# Redesigning a minibinder against Cas6/Csy4

The target is the type I-F CRISPR-associated endoribonuclease Cas6/Csy4 from Gammaproteobacteria.

Target sequence: MIMDSYFEIRAIPDPELLQSAIVANLMQKIHGLLPAYQGRVGLSFPGYGQARTLGGIVRLHGCAPDLERLNFEVRNNPDVRSYGLISDVSSVPGSVKGYAKFQRLHAKGNSHLRRLQQRHRARGTWTKELEESISKKYTLKVSCPHVVLKSASTGQSRFLLFIERCGSDSSADGEFNAYGLSKTATVPLF

Starting binder sequence: MELVIYSDGELELMPDGDPVNAEYYDSLEDLLDFEGPKFLENIYNNYDIEVIERDSEFIVLRLERR

A model of the two together, with the target as the first chain:
């Protein structure tokens, strides 16, 4: 997979909406478009971690033909234009700062933990390593950047998407999901 | 890969069967929305599906790539 191109959508400041709400709206619209690209388009967040948020920039990564098509689609979406400034498609710089995976942080509350523990104890798979991993994820959730999204099927339910950035010195190939996130594929940081 | 479906609709997906790497979803809708429409297509076309455990509170599916 050649991810040599990118473009950005920068949240337009609004007196009535938080930047995070604007980014959530942009991500919701991108989510509707990404399945047509069959996992070839990934997201990064250049301002990740600012004020414990994703920042105000959504960066889309992929090959030039895919991104030119996607750029055209977002420019023709009035909701995206209302909330974001859309850049042209550009080449990724020859020298990057590194790579990262942007992935969902999966952590659940105490009732789920109890059910999980009971099941794994019965199977003999409840280990100290598992217990520590679950505790760590729950702790990480407290400060993890997130967006509040609406359910795609109804638009009435609220859904929290917590996003981790996991840095790496080298790239890794893979597919991105419908939100442009992946546990395996990296995007360049620059 | 193992998928646990709880009676209240919550899901636990273990890609390598390793619970340390588990992904948690509030519902099947959450999983499909997050992964995209190709998730079900890929599973149906490329995996054998076996119910390996049944309980009053959950079922466990084993998904093995063909």
């Amino acid at each position: 997979m050649i991810m040599d191109s990118y473009f950005e959508i920068r949240a337009i400041p609004d007196p009535e909406l938080l930047q995070s709400a604007i980014v959530a709206n942009l991500m919701q619209k991108i989510h509707g478009l990404l399945p047509a690209y069959q996992g070839r388009v990934g997201l990064s967040f250049p301002g990740y971690g600012q004020a414990r948020t994703l920042g105000g920039i959504v960066r889309l990564h992929g090959c030039a033909p895919d991104l030119e098509r996607l750029n055209f689609e977002v420019r023709n979406n009035p909701d995206v234009r209302s909330y974001g400034l859309i850049s042209d498609v550009s080449s990724v710089p020859g020298s990057v700062k590194g790579y990262a995976k942007f992935q969902r942080l999966h952590a659940k509350g105490n009732s789920h933990l109890r059910r999980l523990q009971q099941r794994h104890r019965a199977r003999g798979t409840w280990t100290k390593e598992l217990e520590e991993s679950i505790s760590k994820k729950y702790t990480l959730k407290v400060s993890c950047p997130h967006v509040v999204l609406k359910s795609a099927s109804t638009g009435q339910s609220r859904f929290l998407l917590f996003i981790e950035r996991c840095g790496s010195d080298s790239s890794a190939d893979g597919e991105f999901n419908a939100y442009g996130l992946s546990k395996t594929a990296t995007v360049p940081l620059f | 890969m193992e998928l646990v479906i709880y009676s209240d609709g919550e899901l636990e997906l273990m890609p390598d069967g390793d619970p340390v790497n588990a992904e948690y979803y509030d519902s099947l809708e959450d999983l499909l929305d997050f992964e995209g429409p190709k998730f079900l297509e890929n599973i149906y076309n490329n995996y054998d599906i076996e119910v390996i455990e049944r309980d009053s509170e959950f079922i466990v599916l084993r998904l093995e790539r063909r």

All structures and binding outcomes here are predicted by computer, not measured in a laboratory.

## Step 1: Asn42

The first change is asparagine 42 to histidine, in the binder's second helix. Asn42 has no lasting contact with the target.

Predicted binding is weaker, so the starting design remains the parent sequence, on which the next change is made. The variant cannot be placed reliably on the target, and the contacts do not explain why.

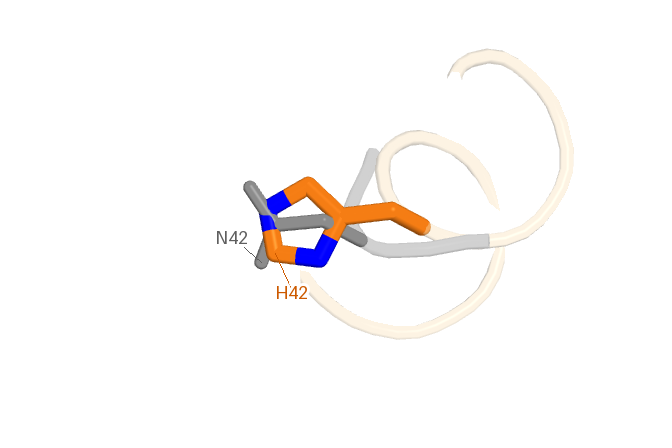
Asparagine 42 to histidine, overlaid on the parent's pose, with the old side chain gray and the new one orange; target residues, blue in close-ups, are too distant to appear. Only one of the repeated predictions is pictured each time, with dashes for its possible hydrogen bonds; the text counts only contacts that most of the models share.

## Step 2: Glu12 and Phe34

This step combines glutamate 12 to arginine, in the second strand, with phenylalanine 34 to asparagine, in the first helix. Glu12 forms a salt bridge with target Arg119, while Phe34 nestles among target Arg104, Leu161, Asn177, Tyr179 and Leu181.

Computed binding goes down, and both changes are dropped. The binder's placement becomes uncertain. Repulsion between two arginines could be responsible, as could trading a well-packed ring for a small polar group.

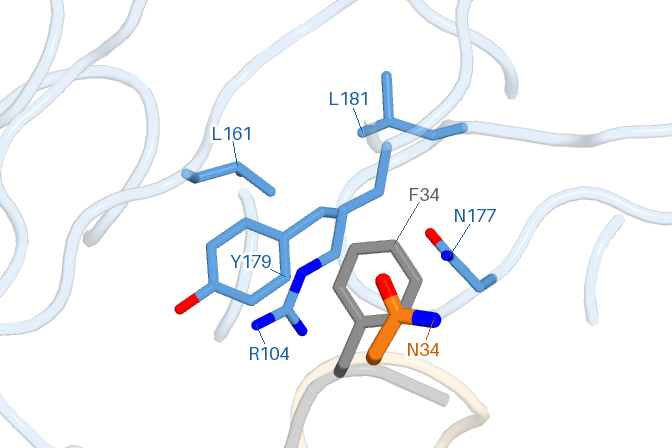
Phenylalanine 34 to asparagine, overlaid on the parent's pose, with target Arg104, Leu161, Asn177, Tyr179 and Leu181.

## Step 3: Asp26 and Asp30

Two acids each grow by one carbon: aspartate 26 to glutamate in a loop, and aspartate 30 to glutamate in the first helix. The aspartates pair with target Lys108 and Arg104, respectively.

Predicted binding is stronger, and this becomes the parent sequence. Both salt bridges survive. Longer side chains may reach their partners more comfortably, though either change could account for the gain.

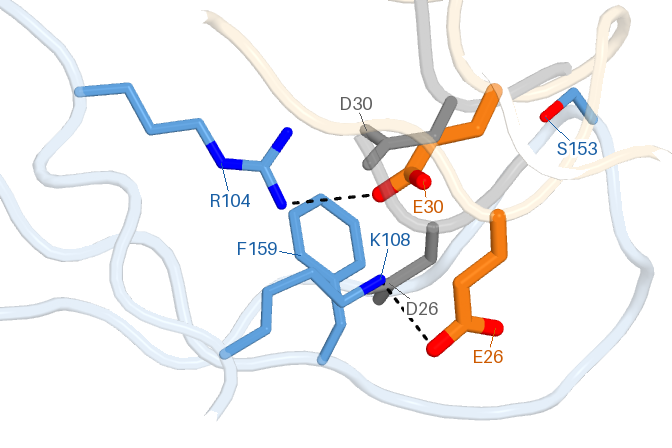
Aspartates 26 and 30 to glutamate, with target Arg104, Lys108, Ser153 and Phe159.

## Step 4: Tyr6 and Tyr24

Next come tyrosine 6 to tryptophan and tyrosine 24 to alanine, in the first and third strands. Tyr6 lies against target Arg115 and hydrogen-bonds to Arg119. Tyr24 touches target His106, Lys108 and His112.

Computed binding goes down sharply, and the parent sequence stays. No dependable model of the complex emerges. Tryptophan is bulkier and lacks tyrosine's hydroxyl, while alanine gives up a whole ring of contact surface, so either could be costly.

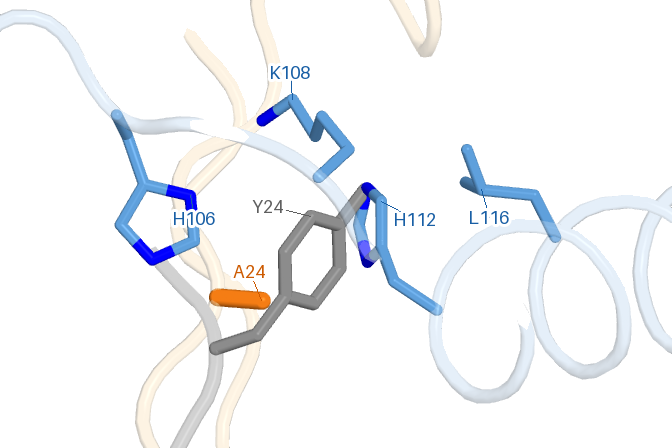
Tyrosine 24 to alanine, with target His106, Lys108, His112 and Leu116.

## Step 5: Phe58

In the fifth strand, the change is phenylalanine 58 to glutamate. The ring rests against target Arg119.

The variant is inferior by the score and is set aside. Glu58 forms a salt bridge with that arginine, but binder Asp8 loses its bridge to target Arg115. A new ion pair may not repay the cost of pulling water away from a charge where a nonpolar group used to sit.

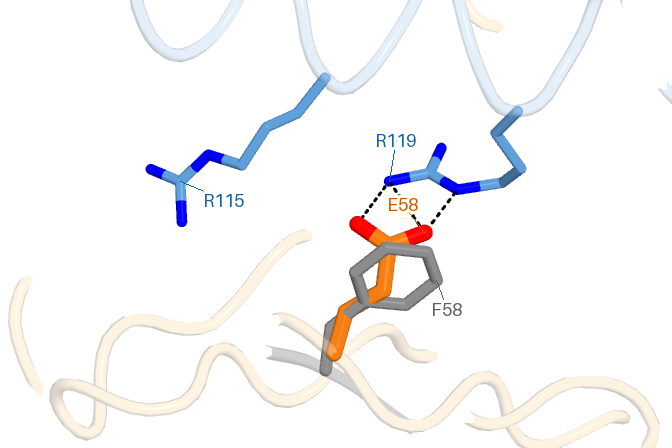
Phenylalanine 58 to glutamate, with the parent overlaid on the new pose, beside target Arg115 and Arg119.

## Step 6: Glu26 and Asp33

Glutamate 26 to alanine is paired with aspartate 33 to leucine. Glu26 bridges to target Lys108, and Asp33, in the first helix, hydrogen-bonds to target His31 and Tyr179.

Predicted binding is much weaker, and neither change is kept. The binding geometry is unresolved. Neither new side chain can form a hydrogen bond or salt bridge, which probably matters, but their effects cannot be separated.

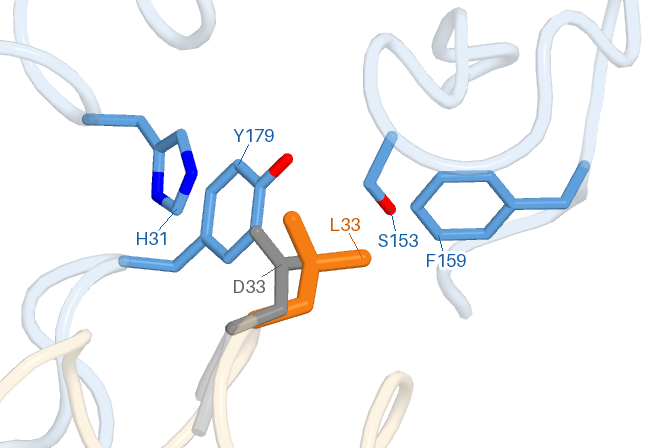
Aspartate 33 to leucine, with target His31, Ser153, Phe159 and Tyr179.

## Step 7: Glu2 and Glu23

The changes are glutamate 2 to threonine and glutamate 23 to arginine. Glu2, in the first strand, pairs with target Arg123. Glu23, in the third, sits against target His106 and Lys183.

By the score, this variant is far inferior, and it is discarded. With no trustworthy placement, charge offers the best guess: one change removes an arginine's partner, and the other puts a positive group beside a lysine.

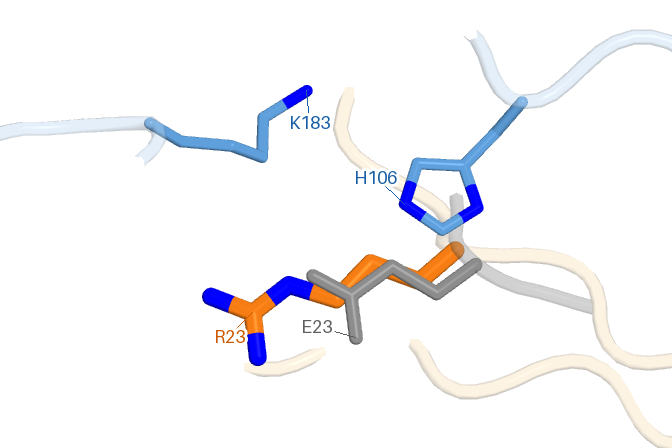
Glutamate 23 to arginine, with target His106 and Lys183.

## Step 8: Ile52

Isoleucine 52 to valine trims one carbon from a fourth-strand residue that only grazes target Arg123.

Computed binding is essentially unchanged, and the parent sequence keeps isoleucine. Val52 makes no persistent contact, suggesting that the extra carbon contributes little.

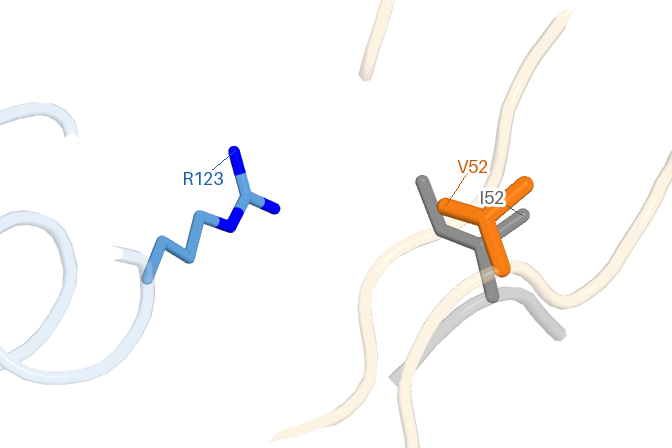
Isoleucine 52 to valine, with target Arg123.

## Step 9: Phe34

Phenylalanine 34 to tyrosine adds a hydroxyl to the ring lodged against target Arg104, Phe159, Leu161 and Tyr179. The backbone here hydrogen-bonds to that of target Ala178.

Predicted binding holds about level, so phenylalanine stays. Tyr34 occupies the same site, keeps the backbone bond, and adds hydrogen bonds to target Asn177 and the backbone of Arg104. These may merely replace bonds that the same groups would make with water.

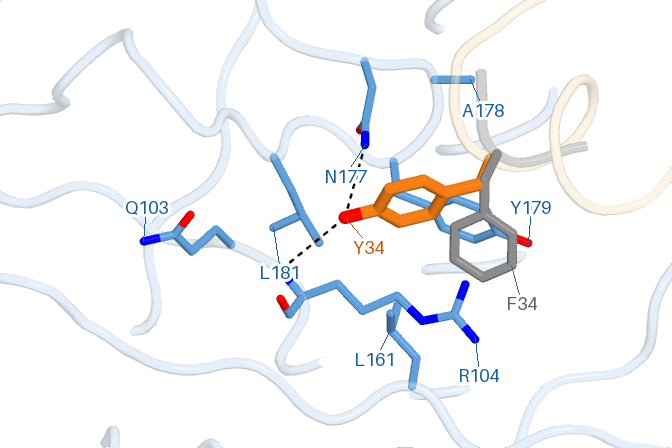
Phenylalanine 34 to tyrosine, with target residues including Arg104, Leu161, Asn177, Ala178 and Tyr179.

## Step 10: Glu30

Glutamate 30 to tyrosine replaces the helix residue that forms a salt bridge with target Arg104.

Computed binding goes down, and the change is dropped. Tyr30 leans on target Ser151 and Thr154 and hydrogen-bonds to Ser157. Those contacts apparently do not make up for the charge pairing that both aspartate and glutamate provide here.

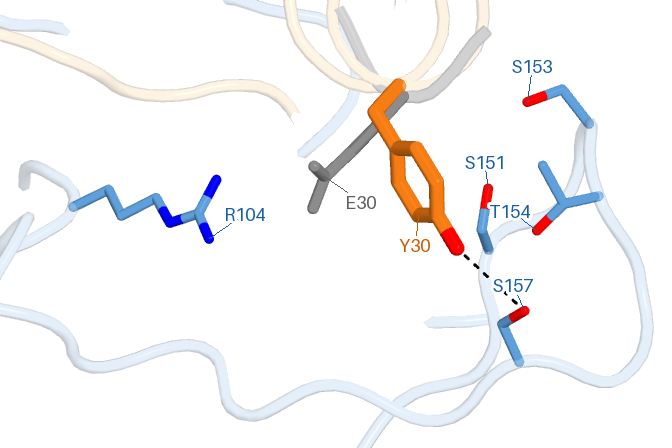
Glutamate 30 to tyrosine, with target Arg104, Ser151, Ser153, Thr154 and Ser157.

## Step 11: Glu12

Glutamate 12 to aspartate shortens a side chain paired with target Arg119 while keeping its charge.

Predicted binding is far weaker, leaving the parent sequence in place. The variant has no well-defined position on the target. Aspartate may be too short to reach the arginine, and it is also generally less at home in a strand.

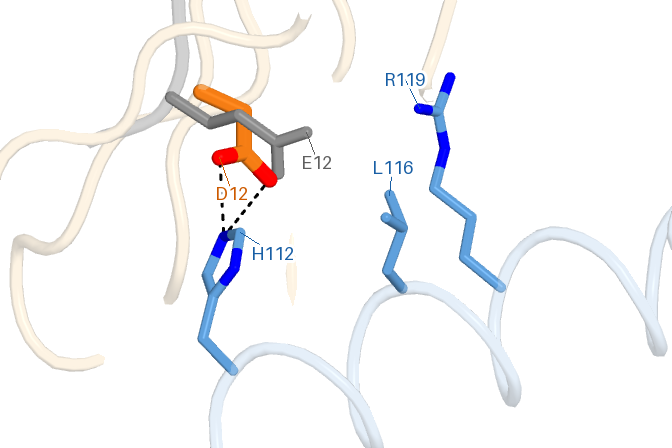
Glutamate 12 to aspartate, with target His112, Leu116 and Arg119.

## Step 12: Val20 and Tyr24

This step joins valine 20 to aspartate with tyrosine 24 to arginine. Val20, in a loop, touches target Ser133. Tyr24 lies along target His106, Lys108 and His112, with a backbone hydrogen bond to His106.

The pair is superior by the score and enters the parent sequence. Arg24 preserves the backbone bond and both histidine contacts, despite the nearby positive charge of target Lys108. Asp20 only brushes target Leu116, His120, Leu130 and Ile134. Arginine's long, flat-ended side chain may stand in for the ring, and an acid may suit this generally basic surface, but neither change is tested alone.

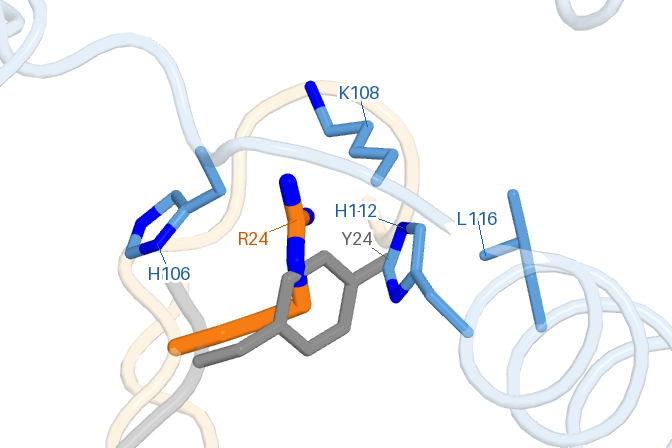
Tyrosine 24 to arginine, with target His106, Lys108, His112 and Leu116.

## Step 13: Asp55

Aspartate 55 to serine alters a fourth-strand residue in marginal contact with target Gln118 and Ala122.

Computed binding goes down, so aspartate is retained. Ser55 has no stable partner, and the salt bridges from binder Glu2 to target Arg123 and from binder Glu30 to target Arg104 disappear. Local contacts explain little, though losing a negative charge may reduce the overall attraction.

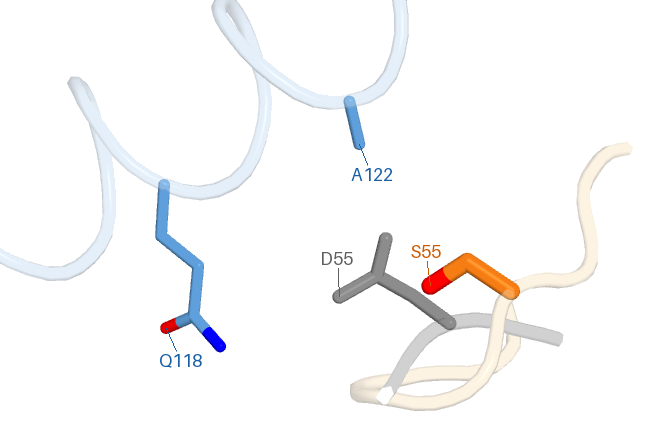
Aspartate 55 to serine, with target Gln118 and Ala122.

## Step 14: Glu23

Glutamate 23 to aspartate shortens a third-strand acid that now hydrogen-bonds to target His106 and touches Lys183.

Predicted binding is stronger, and the change is carried forward. Asp23 makes the same contacts, so they do not explain the gain. Perhaps a shorter side chain gives up less freedom when held in place.

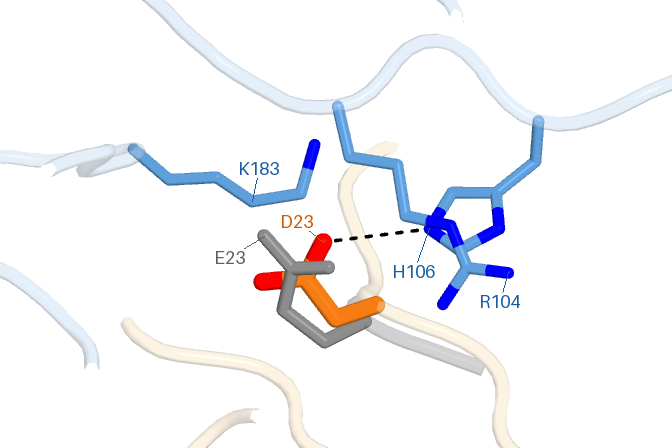
Glutamate 23 to aspartate, with target Arg104, His106 and Lys183.

## Step 15: Pro37

Proline 37 to leucine falls in the loop after the first helix, where the binder's proline rests on target Pro35.

Computed binding goes down steeply, and proline stays. Leu37 holds no regular contact, and binder Glu29 and Glu53 lose their bonds to target Ser153 and Arg119, respectively. Proline's rigid ring probably shapes the loop as well as supplying a contact.

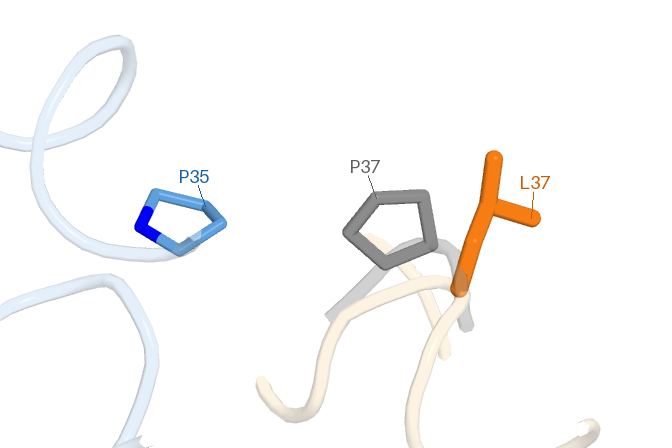
Proline 37 to leucine, with target Pro35.

## Step 16: Pro37 and Phe58

Proline 37 to leucine returns, this time with phenylalanine 58 to tyrosine. In the parent sequence, Pro37 meets target Pro35, and Phe58 covers target Gln118, Arg119 and Ala122.

The combination is inferior by the score and is not adopted. Leu37 is again disengaged, Tyr58 keeps target Gln118 and Arg119, and binder Glu57 gains a salt bridge to target Arg114. The loss is smaller than with Leu37 alone, so tyrosine may partly compensate in this background.

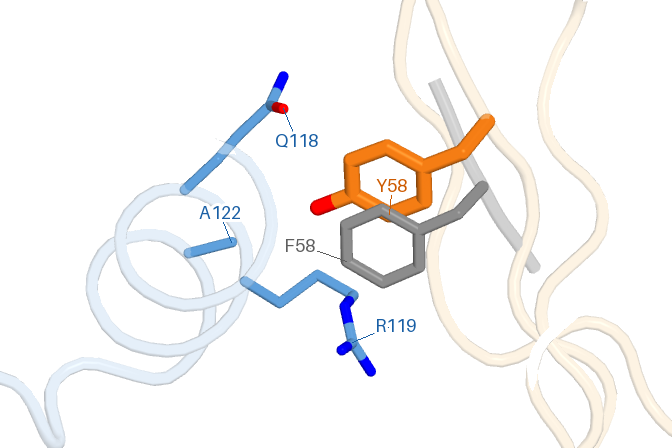
Phenylalanine 58 to tyrosine, with target Gln118, Arg119 and Ala122.

## Step 17: Asp20 and Glu29

Here the changes are aspartate 20 to phenylalanine and, in the first helix, glutamate 29 to leucine. Asp20 currently pairs with target Lys137, and Glu29 hydrogen-bonds to target Ser153.

Predicted binding is much weaker, and both are rejected. Phe20 settles against target Leu116, Leu130, Ile134 and Lys137, while Leu29 hardly reaches Ser153. Binder Glu30 and Asp33 also lose their bonds to target Arg104 and Tyr179. The new packing seems unable to offset two lost charges and a loosened helix contact.

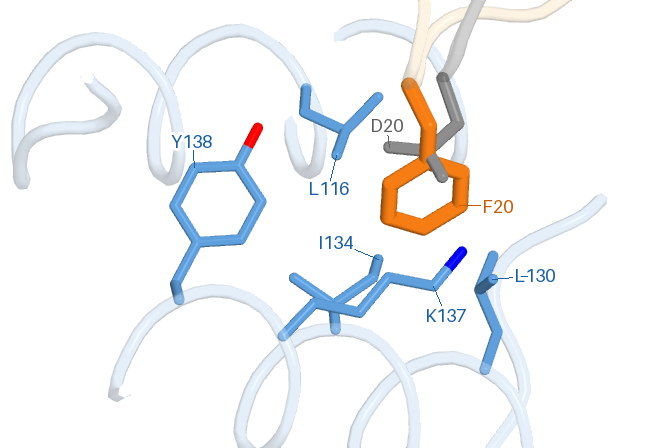
Aspartate 20 to phenylalanine, with target Leu116, Leu130, Ile134, Lys137 and Tyr138.

## Step 18: Phe58

Phenylalanine 58 to leucine puts a smaller nonpolar group in place of the ring lying on target Gln118, Arg119 and Ala122.

Computed binding goes up, and the change is kept. Leu58 only skims target Gln118 and Arg119, while binder Asn21 gains a hydrogen bond to the backbone of target Lys183. The local contacts do not account for the gain. A smaller residue that, unlike glutamate, remains uncharged may let the binder settle better elsewhere.

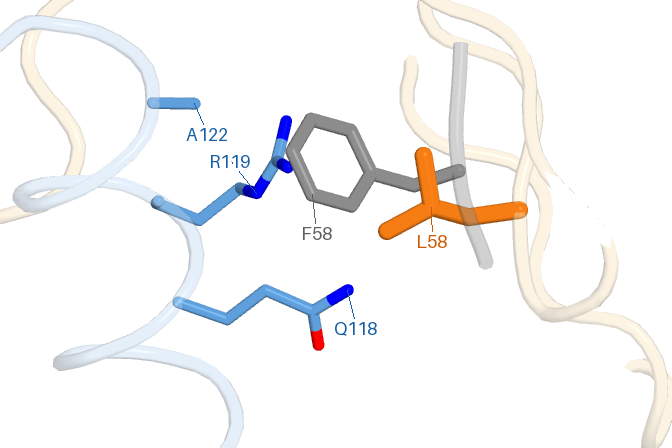
Phenylalanine 58 to leucine, with target Gln118, Arg119 and Ala122.

## The final design

The best design is the one from step 18: MELVIYSDGELELMPDGDPDNADRYESLEELLDFEGPKFLENIYNNYDIEVIERDSELIVLRLERR

It carries aspartates 26 and 30 to glutamate, valine 20 to aspartate, tyrosine 24 to arginine, glutamate 23 to aspartate and phenylalanine 58 to leucine. Its predicted binding is far stronger than the starting design's, and its interface is modelled with confidence.

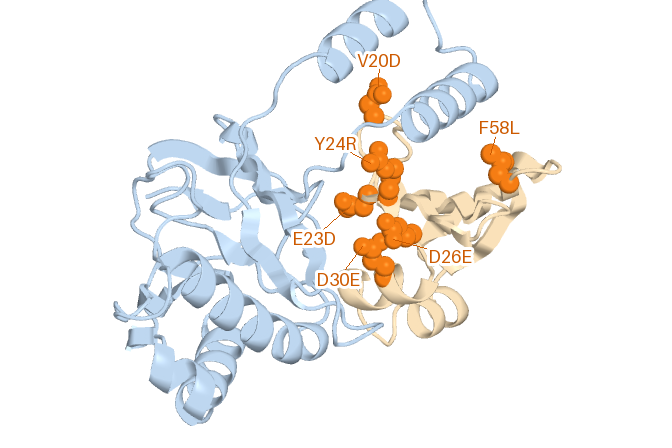
The final complex, with the target pale blue, the binder pale orange and side chains that differ from the start as orange spheres.

## What this target wants from a binder

The predictions favor an acidic binder facing the target's arginines. In the final model, binder Glu2 pairs with target Arg123, Asp8 and Glu10 with Arg115, Glu53 with Arg119, and Glu30 with Arg104. Length matters as well as charge: aspartate is preferred at binder position 23, but glutamate at 12, even though Glu12 is not among the final contacts.

Around the first helix, the predictions favor phenylalanine or tyrosine at binder position 34, against target Arg104, Leu161 and Tyr179, and proline at 37, against target Pro35. Binder Asp33 adds hydrogen bonds to target His31 and Tyr179. Elsewhere, binder position 24 accommodates a large side chain along target His106 and His112, Asp20 ends up bonded to target His120, and leucine does best of the residues tried at 58.

The predictions argue against replacing Pro37, putting an acid at 58, or trading existing acids for neutral or positive residues. Every variant that gives up an acid has weaker computed binding, although several carry a second change. Extra hydrogen bonds or packing alone do not guarantee a predicted gain.